Scientist: The target is a restriction endonuclease type IV Mrr domain-containing protein, with this sequence: MRNSSESKEHAELINMMVRHFIGQGARNVRADISGVTTPDVIHGTKQDHVPDLTVDKNGTRIILEAETSSTISDSHTASQWSLFSDAAQKAGGEFHVVVPKGYRGEAQQRATALAIKVHTIWTLS

The starting minibinder is: DLADVFDLNLFRTPPDRLEIDGEPPTPVPTVRLRPGATPTREQMRELVRYVVARFPEEAAAYLVAEFGPDGDPAELRRMVEEVLAE

Predicted starting complex, target first:
Amino acid sequence: MRNSSESKEHAELINMMVRHFIGQGARNVRADISGVTTPDVIHGTKQDHVPDLTVDKNGTRIILEAETSSTISDSHTASQWSLFSDAAQKAGGEFHVVVPKGYRGEAQQRATALAIKVHTIWTLS
Amino acid sequence: DLADVFDLNLFRTPPDRLEIDGEPPTPVPTVRLRPGATPTREQMRELVRYVVARFPEEAAAYLVAEFGPDGDPAELRRMVEEVLAE
């Protein structure tokens, strides 16, 4: 579970990706940021989830989830990543993940363990 | 005058804050407070005009993301609306 410091880490990851995608020309930006339009819910068989960020970039829908250093291995994260990866694939879009500096390898290992496709893993450097 | 309080690095090579799969960072526009700066309301409005000129449809999201939870999202959105109405 996220504490106050971890909640700021999570928010910073989302904020950076929003600025990055807008700077690259993305449109229809929705994010889990107070004051920004919330992303649409994605419906699963067992559970619905709302992604942290969705954008349209060059005609491609990107669904992106941010994880902190302590949440990559959570069962909640497994449920979210599996749903979002499947939804992206079915829509011809991309599922992306952003993690803090040094956690790219852990994120890749988690995607492999879940047998899902993550198009791009972003890190803070 | 705006550059006195903000670092307007919108189309320069970004700091090494984002990586993908070991590739070099892509250029990322940034707008940041210069260290120790406290912008006036008018300076904030000028920044909003600068961002709206570049990303009119996404200006509010950009600015809210730039200032994060420590900012005032409602005030930033209000300024964007005011600027768009000019």
């Amino acid at each position: 579970m996220r504490n106050s410091s971890e909640s700021k880490e999570h928010a910073e990851l989302i904020n950076m990706m929003v600025r990055h995608f807008i700077g690259q020309g993305a449109r229809n930006v929705r994010a889990d940021i107070s004051g920004v339009t919330t992303p649409d819910v994605i419906h699963g068989t067992k559970q619905d989830h709302v992604p942290d960020l969705t954008v349209d970039k060059n005609g491609t829908r990107i669904i992106l989830e941010a994880e902190t250093s302590s949440t990559i291995s959570d069962s909640h994260t497994a449920s979210q990543w599996s749903l979002f990866s499947d939804a992206a694939q079915k829509a011809g879009g991309e599922f992306h993940v952003v993690v803090p500096k040094g956690y790219r390898g852990e994120a890749q290992q988690r995607a492999t363990a879940l047998a899902i496709k993550v198009h791009t893993i972003w890190t803070l450097s | 005058d705006l550059a006195d309080v903000f670092d307007l690095n919108l189309f320069r090579t970004p700091p090494d804050r984002l990586e993908i799969d070991g590739e070099p960072p892509t250029p990322v526009p940034t707008v940041r407070l210069r260290p120790g700066a406290t912008p006036t309301r008018e300076q904030m409005r000028e920044l909003v005009r600068y961002v709206v000129a570049r990303f009119p449809e996404e200006a509010a999201a950009y600015l809210v993301a730039e200032f994060g939870p420590d900012g005032d999202p409602a005030e930033l959105r209000r300024m964007v609306e005011e600027v768009l109405a000019e």

The structures and binding effects here, however plausible, are computed predictions rather than measurements.

Take Y62W+V64I+E86R. In the binder's second helix, Tyr62 rests on target Arg19 and Ile22, and Val64 on target Val36. Terminal Glu86 has no steady partner. What is the predicted consequence for binding?

Colleague: Enhanced predicted binding, so this mutant becomes the parent. Trp62 keeps both partners, Ile64 adds target Gly35, and Arg86 stays free. Binder Asp16 also gains a salt bridge to target Arg19. Larger hydrophobic side chains may fit better, but the swaps share the credit.

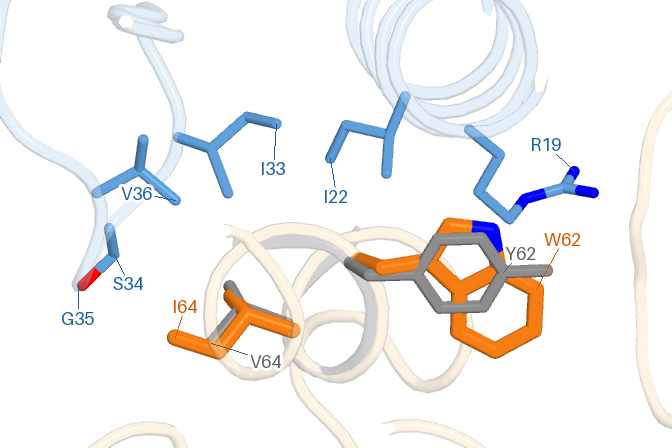
Y62W and V64I near target Arg19, Ile22, Gly35 and Val36, with old side chains gray, new ones orange and target residues blue. Here and below, any dashes link polar atoms that lie close in one sampled model; the discussion ignores those that don't recur across predictions.

Scientist: Binder loop residue Glu58 touches target Ile22 and Val29 and hydrogen-bonds to Asn28's backbone, while helical Glu66 salt-bridges target Arg19. Which way does affinity move with E58F+E66D?

Colleague: Sharply downward in the prediction, with no reliable binding arrangement. Phenylalanine cannot make that hydrogen bond, and aspartate has less reach. Either could matter.

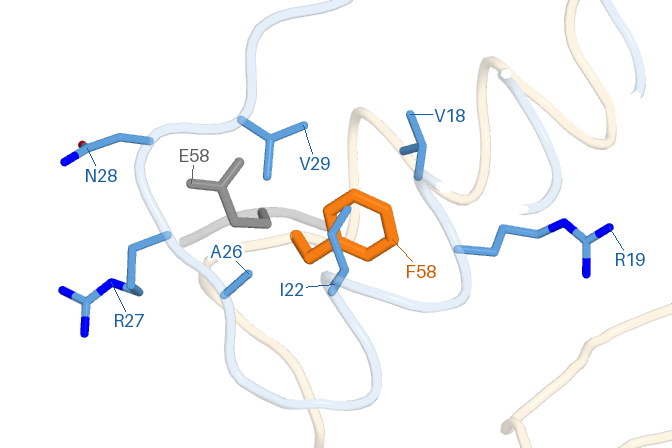
E58F overlaid on the parent's pose, near target Ile22, Asn28 and Val29.

Scientist: Say we make A61E+I64L+P73I. Binder Ala61 touches target Val36, Ile64 touches Gly35 and Val36, and Pro73, in our third helix, touches Ser34. Gain, loss or no real change?

Colleague: A large predicted loss, and the complex becomes uncertain. All three face one target loop, so added charge, altered branching or losing proline's rigidity might spoil the fit.

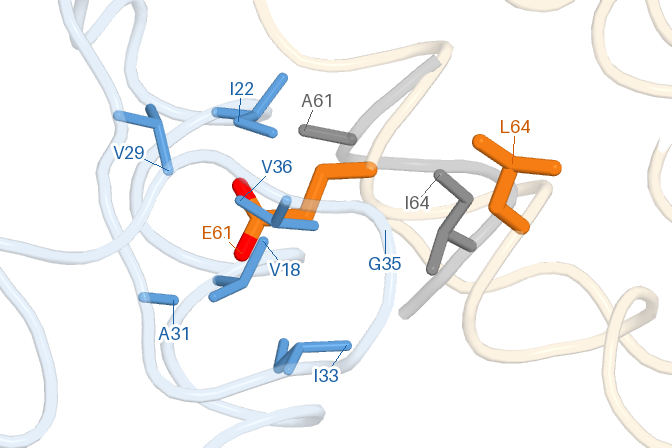
A61E and I64L overlaid on the parent's pose, near target Ile33, Gly35 and Val36.

Scientist: Binder loop residue Ile20 lies against Thr120 and Trp122 on a target strand. Trp62 and Glu66 both meet target Arg19, and Trp62 also Ile22. How does predicted affinity change with I20G+W62I+E66F?

Colleague: It falls steeply, leaving no trustworthy pose. A hydrophobic side chain, a broad ring and a salt bridge go together, so the cause is unresolved.

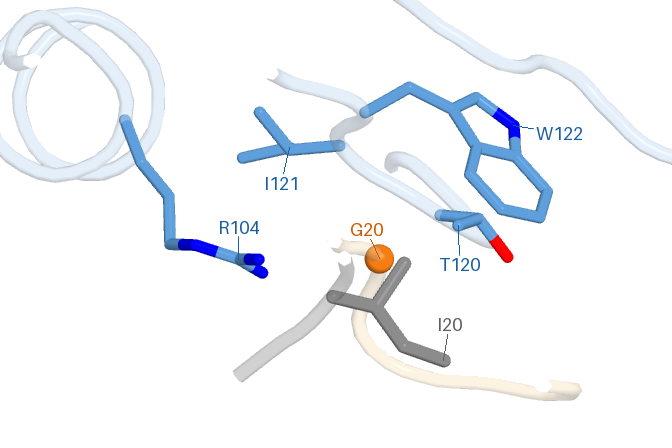
I20G beside target Arg104, Thr120, Ile121 and Trp122.

Scientist: In that same binder loop, Asp16 touches target Met16 and pairs with Arg19, while Asp21 pairs with target Arg104. Does binding go down after D16Q+D21V?

Colleague: Yes, predicted binding drops a long way, and the binder has no convincing placement. Neither replacement is charged, so losing attraction to the arginines is a plausible cause.

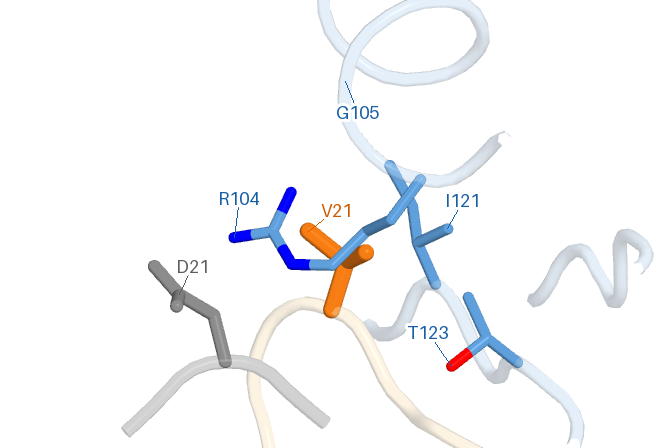
D21V overlaid on the parent's pose, near target Arg104, Ile121 and Thr123.

Scientist: D16E+W62E changes two neighbours of target Arg19: its salt-bridge partner Asp16, and Trp62, which also covers target Ile22. What follows for binding?

Colleague: Greatly reduced predicted binding, without a dependable pose. Glutamate is a poor substitute for a ring against nonpolar Ile22, though the longer acid at 16 may contribute.

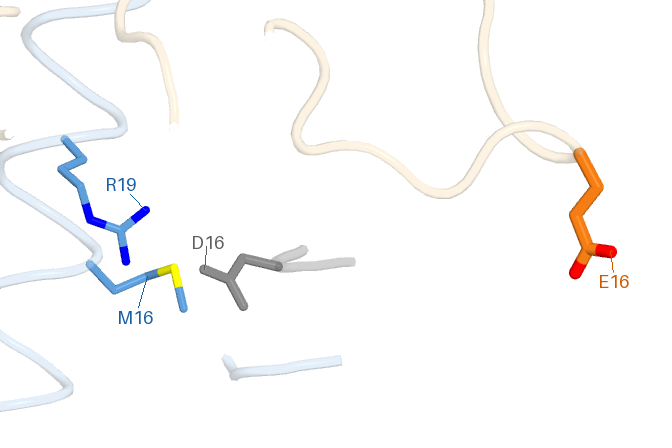
D16E overlaid on the parent's pose, near target Met16 and Arg19.

Scientist: Binder Leu18 nestles among target Met16, Met17, His20 and Trp122, while Pro25, also in a loop, only grazes Ser125. Where does affinity go with L18F+P25M?

Colleague: Downward, as modelled. Phe18 trades Trp122 for Leu124, and Met25 reaches His20 and Trp122, but binder Asp16 loses its contacts. The bulkier residues may displace the loop.

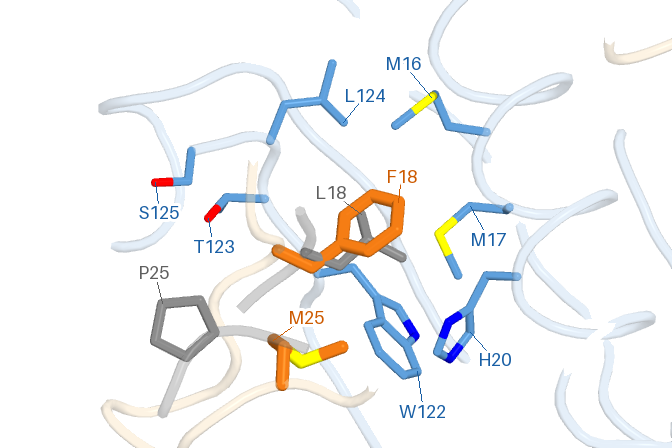
L18F and P25M near target Met16, Met17, His20, Trp122 and Leu124.

Scientist: Suppose we make I20G+V31Y+W62Y. Ile20 contacts target Thr120 and Trp122, Trp62 contacts target Arg19 and Ile22, and Val31, on a binder strand, has no lasting partner. Gain, loss or neither?

Colleague: No real predicted change, so the parent stays. Gly20 merely brushes the target, Tyr31 remains free, and Tyr62 keeps both partners. Ile20 therefore looks dispensable, which shifts suspicion for the I20G+W62I+E66F result toward the helix swaps.

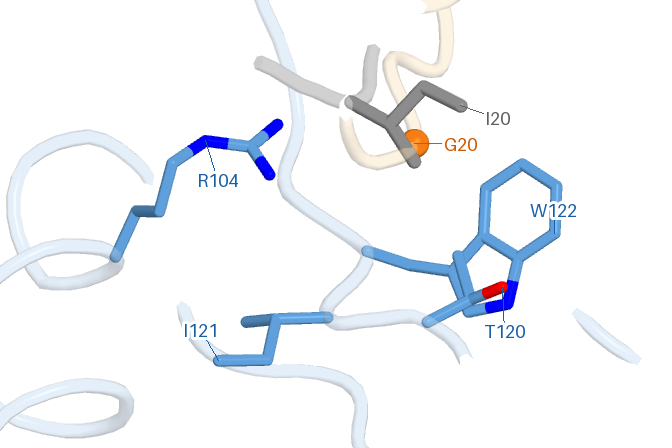
I20G with target Arg104, Thr120, Ile121 and Trp122.

Scientist: L18H+I64V alters the leucine beside the target's two methionines, His20 and Trp122, and the isoleucine on target Gly35 and Val36. What happens to predicted affinity?

Colleague: It falls, and the binder shifts. His18 has no steady contact, Val64 keeps only Val36, and binder Arg17 loses its backbone pairing with target Ser125. Polar histidine probably suits that greasy patch poorly.

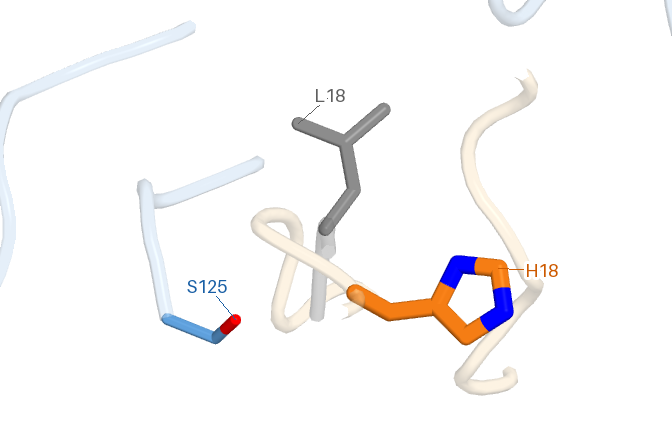
L18H near target Ser125, with the parent overlaid on the mutant's pose.

Scientist: Does binding drop after I20V+A61E? Binder Ile20 sits on target Thr120 and Trp122, and Ala61 on target Val36.

Colleague: No, it is predicted to stay about level, and we keep the parent. Both replacements retain those contacts. Glu61 is tolerated here, suggesting that I64L or P73I mattered more in the earlier triple mutant.

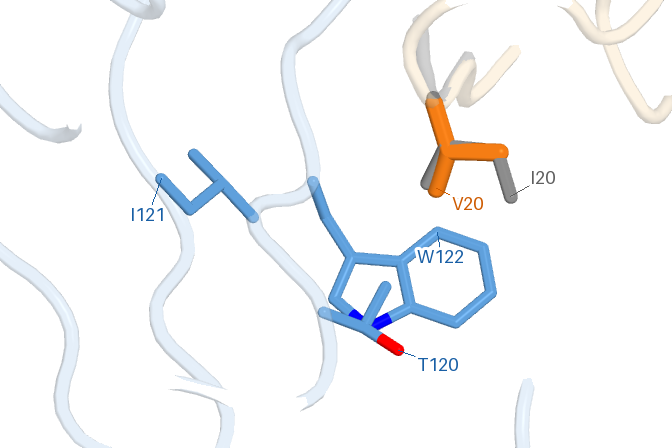
I20V beside target Thr120, Ile121 and Trp122.

Scientist: Consider L18W+F55Y+E66Y. Leu18 occupies the target's methionine patch, loop residue Phe55 lies on target Ile22 and Gly23, and Glu66 pairs with target Arg19. What is the binding consequence?

Colleague: Reduced binding is predicted. Trp18 adds target Val98, Thr123 and Leu124 and hydrogen-bonds to His20. Tyr55 keeps its partners, and Tyr66 touches Arg19 without a salt bridge. Binder Val28 and Pro29 lose hold of Arg19, so the larger ring may gain contacts at its neighbours' expense.

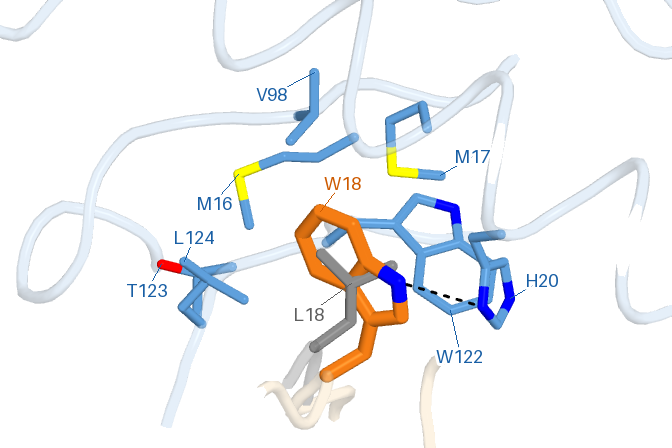
L18W among target Met16, Met17, His20, Val98, Trp122 and Leu124.

Scientist: Binder Phe11 is a loop residue with no steady target contact, and Glu66 has its salt bridge to target Arg19. Which direction does affinity take with F11E+E66Q?

Colleague: Upward in the prediction, making this the new parent. Glu11 stays free, Gln66 rests on Arg19, and binder Leu18 picks up target Leu124. That salt bridge appears unnecessary, but the contacts don't clearly explain the gain or which swap provides it.

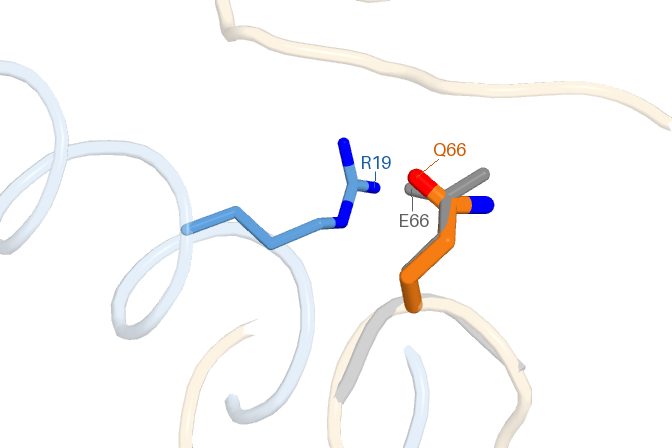
E66Q beside target Arg19.

Scientist: Say we introduce I20G+W62Y+A65L. Ile20 touches target Thr120 and Trp122, Trp62 touches Arg19 and Ile22, and helical Ala65 sits against target Asn15 and Val18. Gain, loss or little change?

Colleague: A large predicted loss. Gly20 hardly makes contact, Tyr62 keeps its partners, and Leu65 additionally reaches target Ile33 and Val36, while binder Asp16 loses its salt bridge. The first two swaps were tolerated together in the previous parent, so I suspect leucine crowds the closely spaced helices.

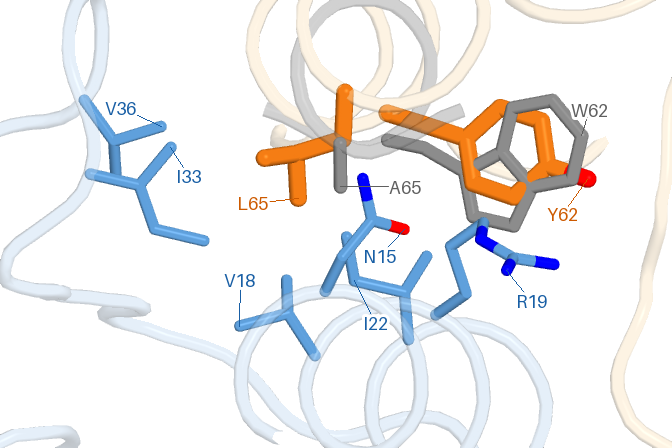
A65L and W62Y near target Asn15, Val18, Arg19, Ile22, Ile33 and Val36.

Scientist: Leu18 now contacts target Met16, Met17, His20, Trp122 and Leu124, and Gln66 contacts target Arg19. How does predicted affinity respond to L18H+Q66W?

Colleague: It falls. Trp66 still touches Arg19, but His18 disengages, the binder moves, and the backbone pairing with target Ser125 goes. Both His18 mutants behave this way, suggesting that leucine anchors the loop.

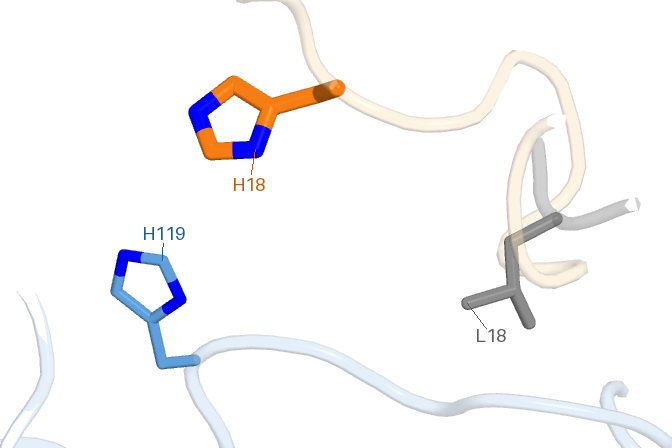
L18H near target His119, with the parent overlaid on the mutant's pose.

Scientist: Does binding decrease with L18F+E19D+T26V? Leu18 fills that same patch, binder Glu19 hydrogen-bonds with target Arg104, Thr123 and Ser125, and loop residue Thr26 skims target His20.

Colleague: Yes, it is predicted to decrease. Phe18 gains Val98 but loses His20, which Val26 now touches along with Trp122. Asp19 keeps the Thr123 backbone pairing and salt-bridges Arg104, but loses the Ser125 hydrogen bond. Binder Val28 and Thr30 release target Arg19. Again a ring at 18 may unsettle the loop, though it never appears alone.

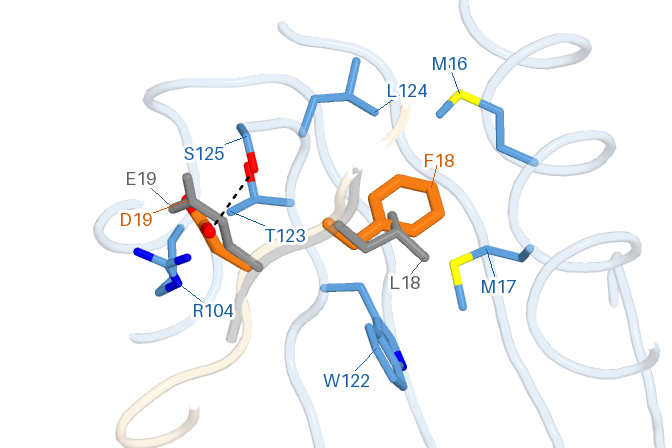
L18F and E19D near target Met16, Met17, Arg104, Trp122, Thr123 and Ser125.

Scientist: Take E19Y+E58W+W62Y. Glu19 bonds to target Arg104, Thr123 and Ser125. Glu58 touches target Ile22, Arg27 and Val29 and bonds to Asn28's backbone, and Trp62 covers Arg19 and Ile22. What is the effect on binding?

Colleague: Much weaker predicted binding, so the parent stands. Tyr19 keeps the Thr123 pairing but loses the other hydrogen bonds. Trp58 bonds to Ala26's backbone instead of Asn28's, and Tyr62 keeps its partners. Since Tyr62 was tolerated before, the lost glutamates are likelier causes, and both mutants with a ring at 58 fare badly.

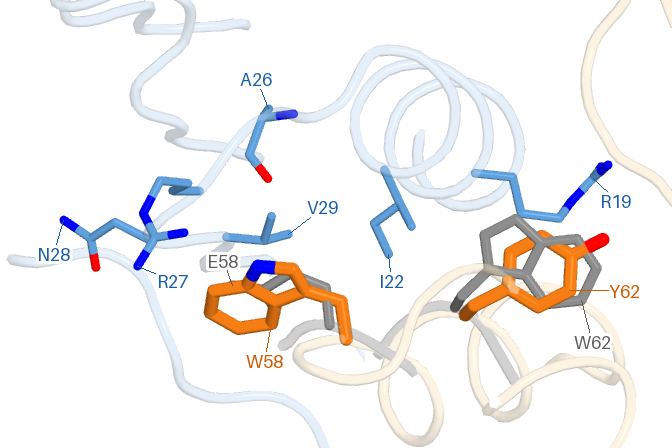
E58W and W62Y near target Arg19, Ile22, Ala26, Arg27, Asn28 and Val29.

Scientist: Which design comes out best overall?

Colleague: The one carrying F11E+Y62W+V64I+E66Q+E86R, predicted to bind far better than the start, with a confidently modelled interface: DLADVFDLNLERTPPDRLEIDGEPPTPVPTVRLRPGATPTREQMRELVRYVVARFPEEAAAWLIAQFGPDGDPAELRRMVEEVLAR

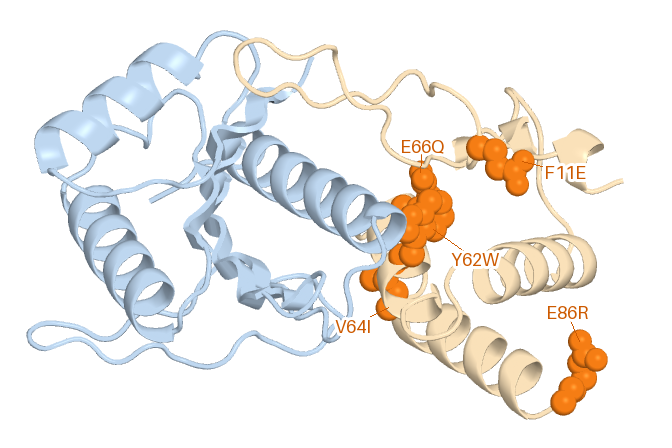
The whole final complex, with the target pale blue, the binder pale orange and side chains that differ from the start as orange spheres.

Scientist: So what does this target want from a binder?

Colleague: The predictions favor a loop whose backbone, at binder positions 17 and 19, pairs with target Ser125 and Thr123. Between them, leucine at 18 fits the patch of Met16, Met17, His20, Trp122 and Leu124. They also favor keeping the acids: Asp16 by target Arg19, Glu19 and Asp21 by Arg104, and Glu58 by Asn28's backbone.

On the binder's helix, they favor an aromatic at 62 over target Arg19 and Ile22, isoleucine at 64 against Gly35 and Val36, and a small residue at 65. Neutral glutamine serves at 66, and positions 20 and 61 look forgiving.

They argue against histidine or larger rings at 18, rings at 58, a nonaromatic at 62 and bulk at 65, even when these add contacts. Every mutant combines swaps, so each single-position preference remains an inference.